A minibinder against a response regulator from an Ignavibacteria bacterium

The target, a response regulator transcription factor or one domain of it: MKKVLIADDNKYMLDALQEIIQIGGYRAEVADVDRPFKLSNELPDLILMDIKMSGKDGRVICRELKSKLKTKNIPIILLSASHQLHDSALEAGADDFMAKPFSMNELLEKINNLLIKK

The starting binder, 90 residues long: ELDELIKKFKKLIDKAPENKEFRKILKSIYELLKKAKKSKNKKIKKLAMRIVNRVISALSSKDDEDSIYDAIFIAKIYNDILLYRMKKNQ

This is the structural model for those sequences.
């Protein structure tokens, strides 16, 4: 079963995203956003990450993950309330970008596309 | 109960911030909640109760518009989940 890591500092959004991921047939893992970003030893198959988290920028984290041999091939979808961050998200190395608001099916389609291609 | 909350929500939609996309979202939530109240499944009704209480709280709040829009978007996502659950449990 593929594992999707979620990083978002909104507790209600985290709860909704976990349910969507489970509906898609995946395991959901929640990152600890109150501490410096760190992956567990069991690496996720995809990362879903908000660009704007308290004190953190998901684009910086994305660039760091893509620079490391161990994690560079993990697909990353960056989320934002602003469509204008699309180009900077892709420049950070994100495999896809999703502007809020979105539907459950739109999110699942993007996740499925990246997990099937990998 | 759920019936009374749905009636309250309907009255609040006309007072929602004047954004056409979010008003469409609220109307879509309202229409699904009307179907959900007819369900015999307790999980469906509990989720419907959570959605309607969240949108009532958002629309009744004195919070800024961005906070209200965030709450409506989260309610939309739960509404998508509700629709999925209702189709699977029929």
């Amino acid at each position: 079963m593929k594992k999707v890591l979620i990083a978002d500092d909104n507790k209600y959004m985290l709860d909704a995203l976990q349910e969507i991921i489970q509906i898609g047939g995946y395991r959901a893992e929640v990152a600890d956003v109150d501490r410096p970003f760190k992956l567990s030893n069991e690496l996720p198959d995809l990362i879903l990450m908000d660009i704007k988290m308290s004190g953190k920028d998901g684009r910086v984290i994305c660039r760091e993950l893509k620079s490391k041999l161990k994690t560079k091939n993990i697909p990353i979808i960056l989320l934002s309330a602003s469509h204008q961050l699309h180009d900077s998200a892709l420049e950070a190395g994100a495999d896809d970008f999703m502007a809020k608001p979105f539907s459950m099916n739109e999110l699942l389609e993007k996740i499925n596309n990246l997990l099937i291609k990998k | 109960e759920l019936d009374e909350l749905i009636k309250k929500f309907k009255k609040l939609i006309d007072k929602a911030p004047e954004n056409k996309e979010f008003r469409k979202i609220l109307k879509s939530i309202y229409e699904l909640l009307k179907k959900a109240k007819k369900s015999k499944n307790k999980k469906i009704k509990k989720l419907a109760m959570r959605i309607v209480n969240r949108v009532i709280s958002a629309l009744s709040s004195k919070d800024d518009e961005d906070s209200i829009y965030d709450a409506i978007f989260i309610a939309k996502i739960y509404n998508d989940i509700l629709l999925y659950r209702m189709k699977k449990n029929q």

The site combines a helical face of the target, bearing Tyr12, Met13, Ala16, Ile20 and Ile23, with the neighbouring stretch from Lys100 to Met104. It is largely hydrophobic, with acidic groups at Asp15 and Glu19. The binder lays its fourth helix across this surface, while its third helix reaches the target's Tyr12 and Asp15.

All structures and effects on binding here are computed, reflecting how a structure prediction rates the interface, and none is measured. Each step makes substitutions in the binder, working from the running best, which at first is the starting design.

Were the binder to take on Ile81→Gly, the predicted result would be weaker binding. Ile81, on the fourth helix, rests against the target's Glu19, Ile20 and Ile23, whereas glycine only grazes Ile23 and Met104. The likely cost is the lost hydrophobic cover, perhaps compounded by glycine's tendency to loosen a helix. Isoleucine stays.

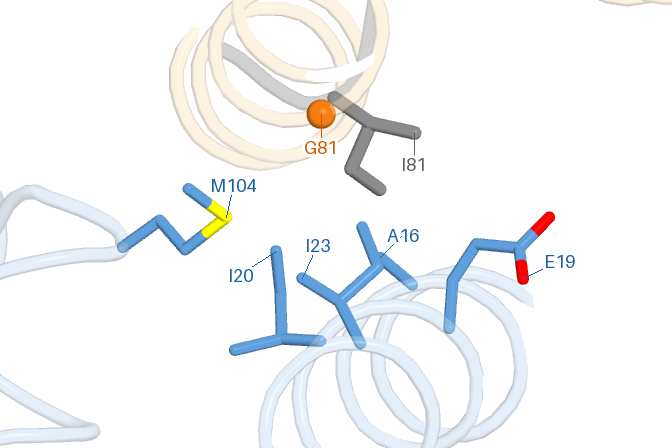
Ile81→Gly, with the old residue in gray, the new in orange, and the target's Ala16, Glu19, Ile20, Ile23 and Met104 in blue. Here and below, any dashes link polar atoms that lie close in one sampled model; a bond that most other predictions lack is treated as absent in the text.

Binding with Phe73→Ala is predicted to improve. The phenylalanine, also on the fourth helix, touches the target's Met13, Lys100, Pro101 and Phe102, and alanine keeps only Lys100 and Pro101. The third helix meanwhile changes partners: Arg50 moves its salt bridge from the target's Asp15 to Glu19, Arg54 leaves Tyr12 to pair with Asp15, and Ser57 meets Tyr12. This suggests that the ring is too bulky for its place and that the binder seats better without it. Ala73 enters the running best.

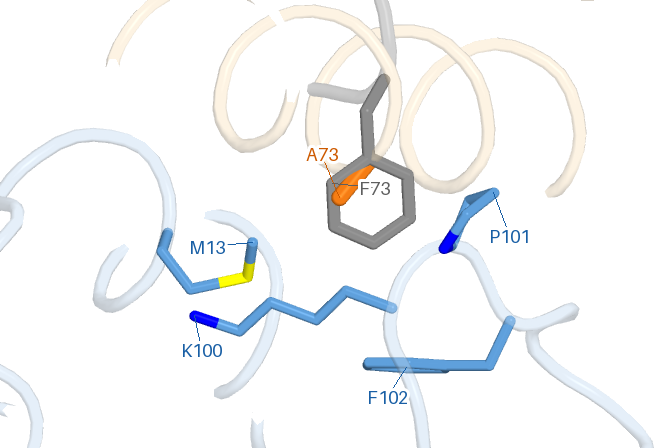
Phe73→Ala beside the target's Met13, Lys100, Pro101 and Phe102.

Once Arg85→Pro is introduced, the modelled interaction persists essentially unaltered. Arg85, late in the fourth helix, forms a salt bridge with the target's Glu19 and leans on Ile23, while proline makes no lasting contact. The binder's Tyr78 also loses its hydrogen bond to Asp15, but its Ser61 and Tyr69 reach the target's Tyr12 and Ala81, respectively. Either the bridge is worth little or the gains offset the losses. The substitution is not kept.

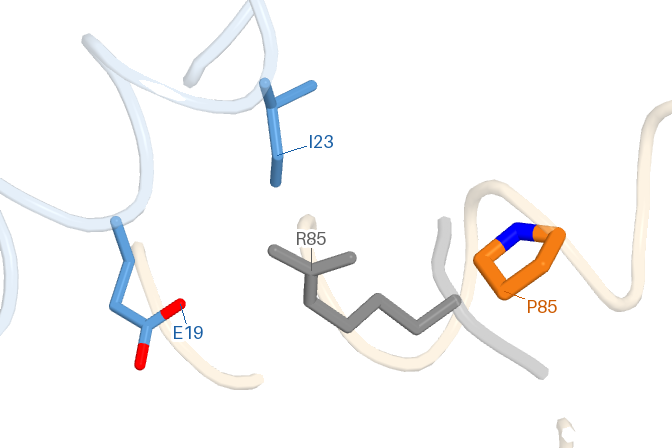
Arg85→Pro with the target's Glu19 and Ile23.

All told, the Tyr84→His variant is expected to bind the target more weakly. Either ring at this fourth-helix position lies against the target's Ile23 and Met104, although with histidine the binder's Arg85 loses its packing against Glu19. Being smaller and more polar, histidine probably covers the nonpolar patch less well. Tyrosine is retained.

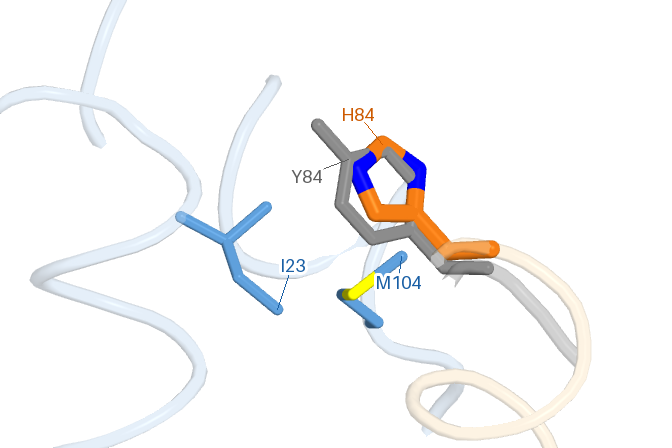
Tyr84→His with the target's Ile23 and Met104.

Relative to the running best, Glu21→Arg makes the computed interaction weaker. Glu21, on the binder's second helix, just brushes the target's Pro101, and arginine settles against it. Elsewhere the binder's Arg54 gains contact with Tyr12, and its Arg85 loses packing against Glu19. These shifts do not readily explain the decline, and Glu21 stays.

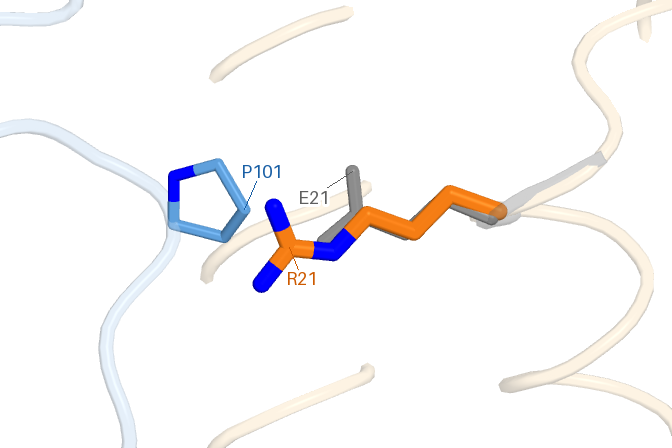
Glu21→Arg next to the target's Pro101.

Were the binder to adopt Ser57→Asp, the expected result would be no real change in binding. Both residues touch the target's Tyr12 from the third helix, and the added charge finds no new partner. The running best keeps serine.

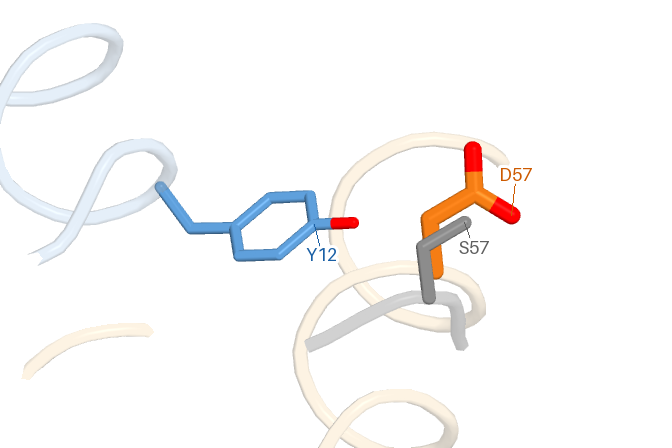
Ser57→Asp next to the target's Tyr12.

With Glu1→Ser/Ile77→Leu, predicted binding improves. The binder's first residue makes no sustained contact in either form. Position 77, on the fourth helix, faces the hydrophobic centre of the site, where leucine keeps isoleucine's contacts with the target's Ala16, Ile20 and Phe102 but gives up Met13. The binder's Ile81 shifts from Ile23 to Ala16. Leucine branches farther from the backbone and favors helices, so it may fit better here, though this step does not separate the substitutions. Both are carried forward.

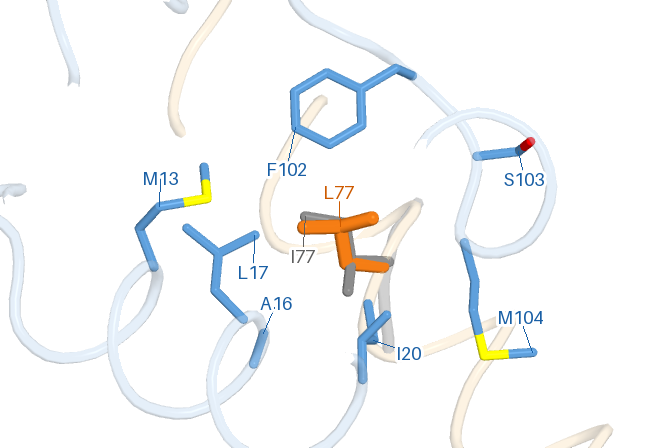
Ile77→Leu among target residues including Met13, Ala16, Ile20 and Phe102.

Once Asp70→Leu is introduced, the modelled interaction strengthens. Asp70, on the fourth helix, forms a salt bridge with the target's Lys100. Leucine gives this up and only skims Asn10 and Met13, but the binder's Leu77 now reaches Met13 and its Ile81 regains Ile23. A salt bridge does not always repay the cost of drawing its charges out of water, and better packing along the helix may be worth more here. Leu70 joins the running best.

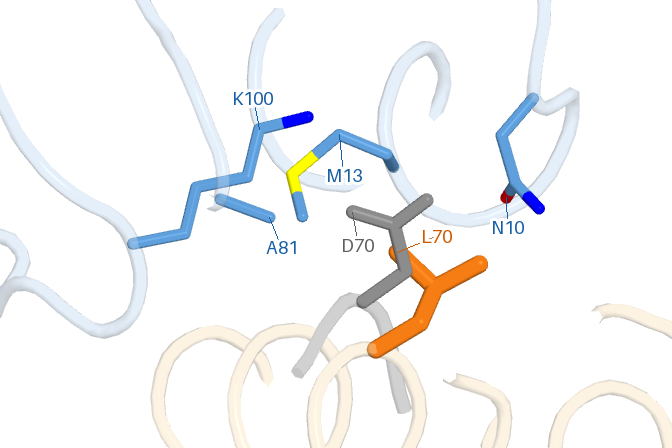
Asp70→Leu with the target's Asn10, Met13, Ala81 and Lys100.

Taken as a whole, the Arg54→Glu/Ala58→Val variant is predicted to bind more weakly. On the third helix, Arg54 by now pairs with the target's Asp15 and Glu19. Glutamate instead puts a negative charge near Asp15, although the binder's Arg50 picks up a bridge to that residue. Valine at 58 touches the target's Tyr12, as alanine does. Repulsion is the more plausible cause, but valine may share in it, and neither substitution is kept.

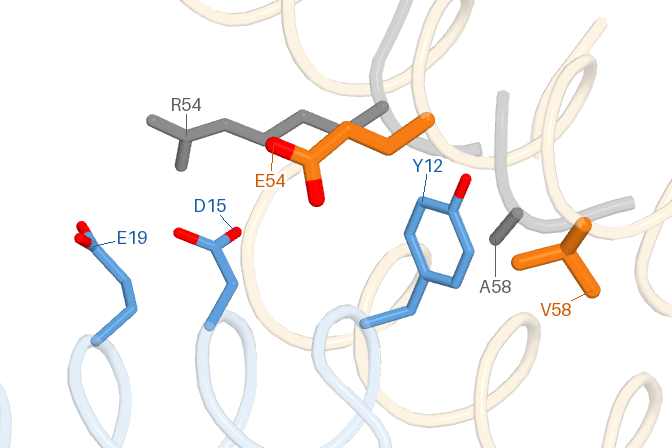
Arg54→Glu/Ala58→Val with the target's Tyr12, Asp15 and Glu19.

Compared with the running best, Arg54→Val/Arg85→Gln makes the predicted interaction weaker. Val54 trades the salt bridges to the target's Asp15 and Glu19 for contact with Tyr12, which the binder's Ser57 and Ala58 no longer touch. Gln85 scarcely reaches the arginine's partners, Glu19 and Ile23, and the binder's Arg50 turns from Glu19 to Asp15. The acidic edge of the site thus loses much of its charge pairing, apparently for little packing in return. The pair is dropped, with their separate effects unknown.

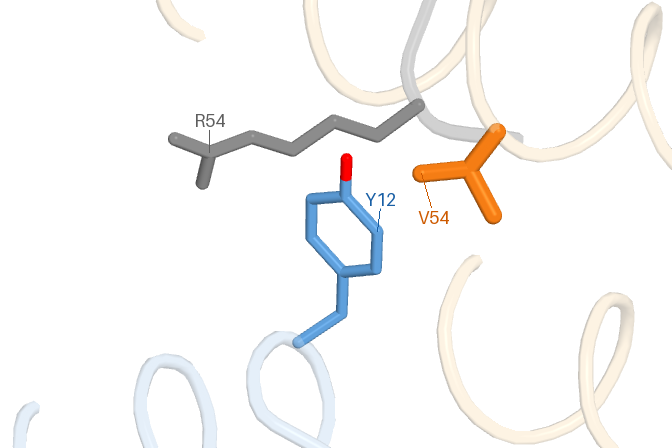
Arg54→Val near the target's Tyr12, with the earlier binder superimposed on the new pose.

Were the binder to carry Leu77→Asp/Arg85→Lys, the computed result would be a decline in binding. Asp77 still faces the target's Ala16, Ile20 and Phe102 but loses Met13 and Ser103. Lys85 preserves the bridge to the target's Glu19 while letting go of Ile23, and among other shifts the binder's Arg50 loses its own bridge to Glu19. Burying a carboxylate among nonpolar side chains is probably the larger penalty, though it is not tested alone. The running best stands.

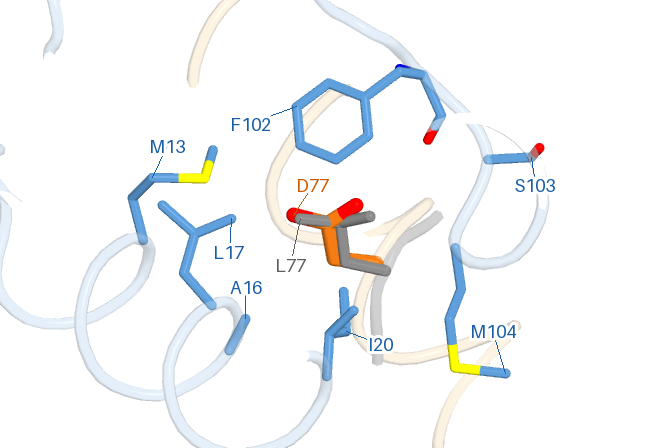
Leu77→Asp among target residues including Met13, Ala16, Ile20, Phe102 and Ser103.

Binding with Ala58→Ile is predicted to hold. The larger side chain meets the target's Tyr12 just as alanine does. The binder's Arg50 gains a bridge to Asp15 and its Arg54 touches Tyr12, while its Ile72 parts from Pro101. Extra bulk here seems to bring no net benefit, and alanine remains.

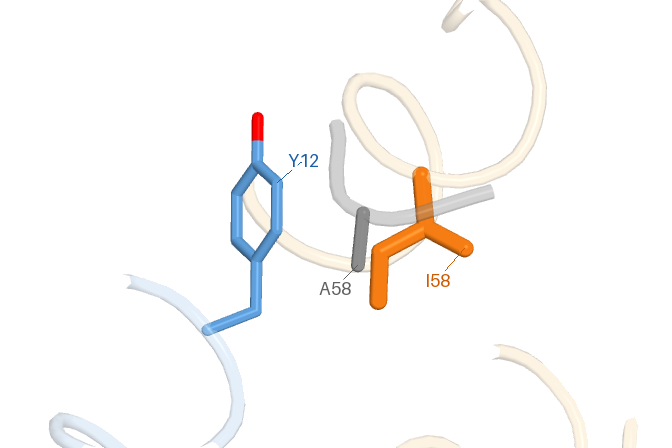
Ala58→Ile beside the target's Tyr12.

Once Arg54→Phe is in place, the computed interaction strengthens. Phenylalanine abandons the salt bridges to the target's Asp15 and Glu19 and lies against Tyr12, taking over from the binder's Ser57 and Ala58. The binder's Arg50 loses its bridge to Glu19, but Glu21, Phe22 and Ile25 of the second helix close onto the target's Pro101. An aromatic ring offers tyrosine a broad surface that neither glutamate nor valine can, and this, with the adjusted seating, may outweigh the lost charge pairs. Phe54 is carried forward.

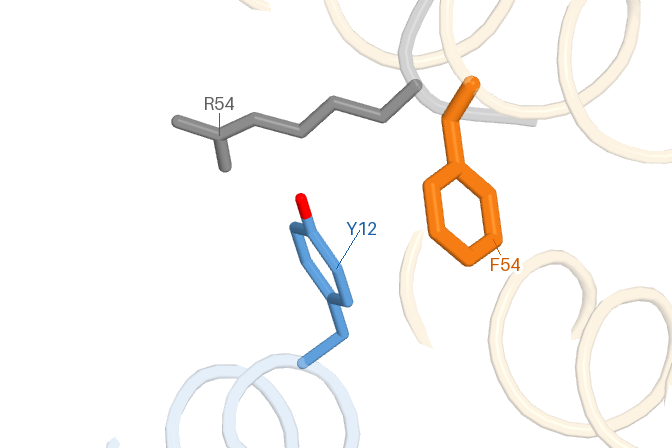
Arg54→Phe near the target's Tyr12, with the earlier binder superimposed on the new pose.

On balance, the Ile74→Thr variant is expected to bind about as well as the running best. Threonine keeps this fourth-helix position in touch with the target's Tyr12 and Met13. The second helix withdraws from the target's Pro101, while the binder's Arg50, Ser57 and Ile81 pick up Glu19, Tyr12 and Ala16, respectively. These exchanges may roughly cancel, and isoleucine stays.

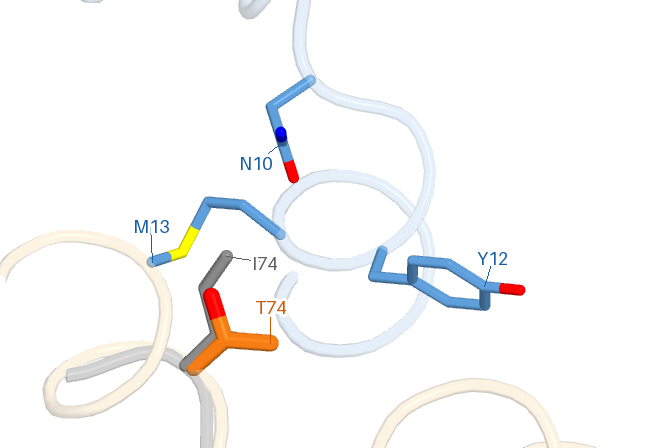
Ile74→Thr with the target's Asn10, Tyr12 and Met13.

Relative to the running best, Ala73→Arg makes the predicted interaction far weaker. Alanine at this stage touches only the target's Pro101. Arginine also presses against Lys100, itself positively charged, while the binder's Phe22 loses Pro101 and its Leu77 loses Ser103. Together with the earlier phenylalanine, this points to a position with little room, where like charges may add to the cost of bulk. Alanine is retained.

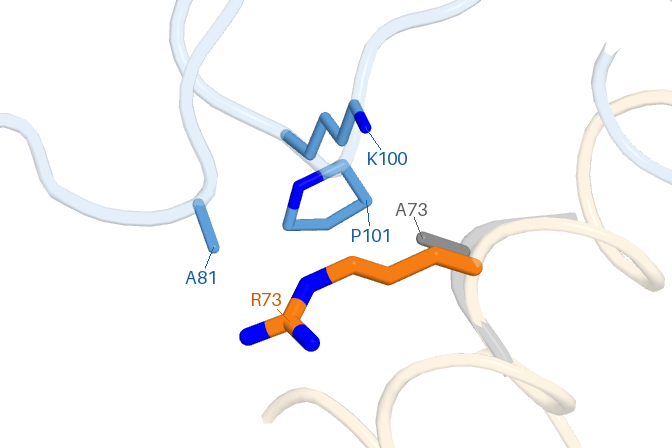
Ala73→Arg with the target's Ala81, Lys100 and Pro101.

Were the binder to take on Ile74→Leu, the modelled result would be reduced binding. Leucine touches the same target residues, Tyr12 and Met13, and the binder's Ile81 even gains Ala16, so the contacts alone do not account for it. Shape may matter, since isoleucine and threonine both branch at the beta carbon and leucine does not. The substitution is set aside.

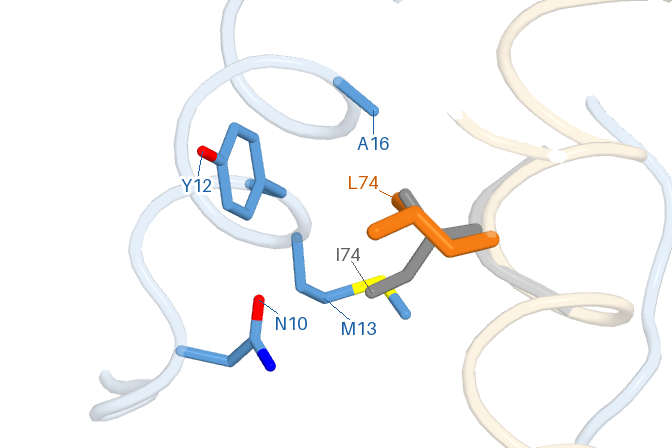
Ile74→Leu with the target's Asn10, Tyr12, Met13 and Ala16.

Binding with Leu70→Glu/Leu77→Tyr is predicted to worsen. Where Leu70 makes only glancing contacts, glutamate lies against the target's Met13 and bridges to Lys100, but it also approaches the target's like-charged Asp8 and Asp50. Tyr77 keeps leucine's partners except Ser103 and adds a hydrogen bond to the backbone of Phe102, while the binder's second helix comes away from Pro101. Repulsion at 70, crowding at 77 or both could outweigh the new polar bonds. Both leucines stay.

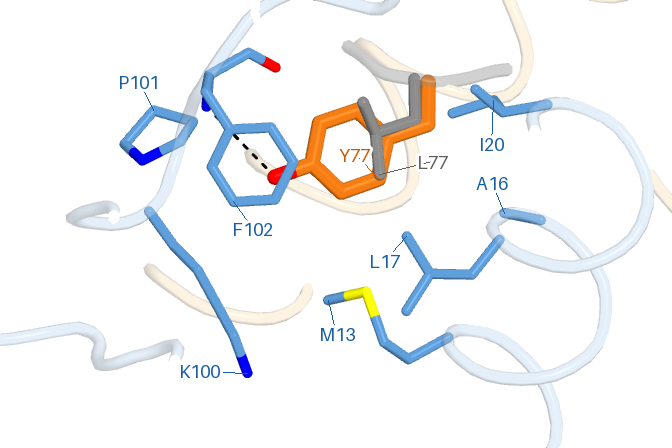
Leu77→Tyr among target residues including Met13, Ala16, Ile20, Pro101 and Phe102.

Once Ile74→Val is introduced, the computed interaction remains much as it is. Valine maintains the contacts with the target's Tyr12 and Met13 despite being a carbon smaller, which supports the idea that beta branching matters more here than size. The running best is unchanged.

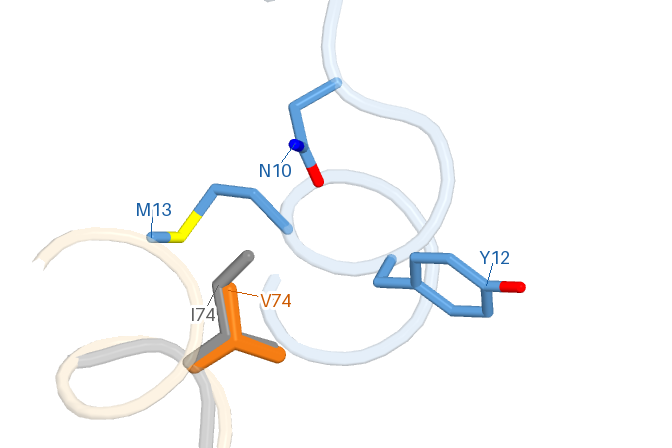
Ile74→Val with the target's Asn10, Tyr12 and Met13.

The best design overall carries Glu1→Ser/Arg54→Phe/Asp70→Leu/Phe73→Ala/Ile77→Leu. It is predicted to bind far better than the starting design, and its interface is modelled with confidence.

Its sequence is: SLDELIKKFKKLIDKAPENKEFRKILKSIYELLKKAKKSKNKKIKKLAMRIVNFVISALSSKDDEDSIYLAIAIAKLYNDILLYRMKKNQ

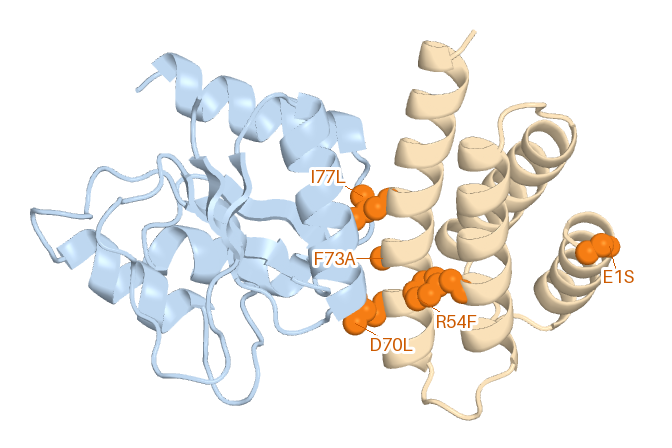
The whole final complex, with the target in pale blue, the binder in pale orange, and the side chains that differ from the start as orange spheres.

Against this target, the predictions favor a binder helix that covers the hydrophobic face with side chains of well-matched size. Leu77 sits at the centre, over the target's Met13, Ala16, Ile20 and Phe102, and the binder's Ile81 and Tyr84 extend the cover to Ile23 and Met104. Binder position 73 does best small, beside the target's Pro101, position 74 with a beta-branched residue against Tyr12 and Met13, and position 70 with leucine in place of aspartate. From the flanking helices, the favored arrangement puts Phe54 on the target's Tyr12 and brings Glu21, Phe22 and Ile25 to Pro101.

Polar contacts line this core in the final model: the binder's Arg50 and Tyr78 engage Asp15, its Asp80 bonds to the backbone of Met104, and its Arg85 pairs with Glu19. Salt bridges nevertheless appear negotiable, since predicted binding improves when those at binder positions 54 and 70 give way to phenylalanine and leucine. In the binder, the predictions weigh against bulk at 73, especially arginine, and against glycine at 81, histidine at 84, leucine at 74 and arginine at 21. On the less certain evidence of paired substitutions, they also discourage aspartate or tyrosine at 77 and acidic side chains close to the target's own.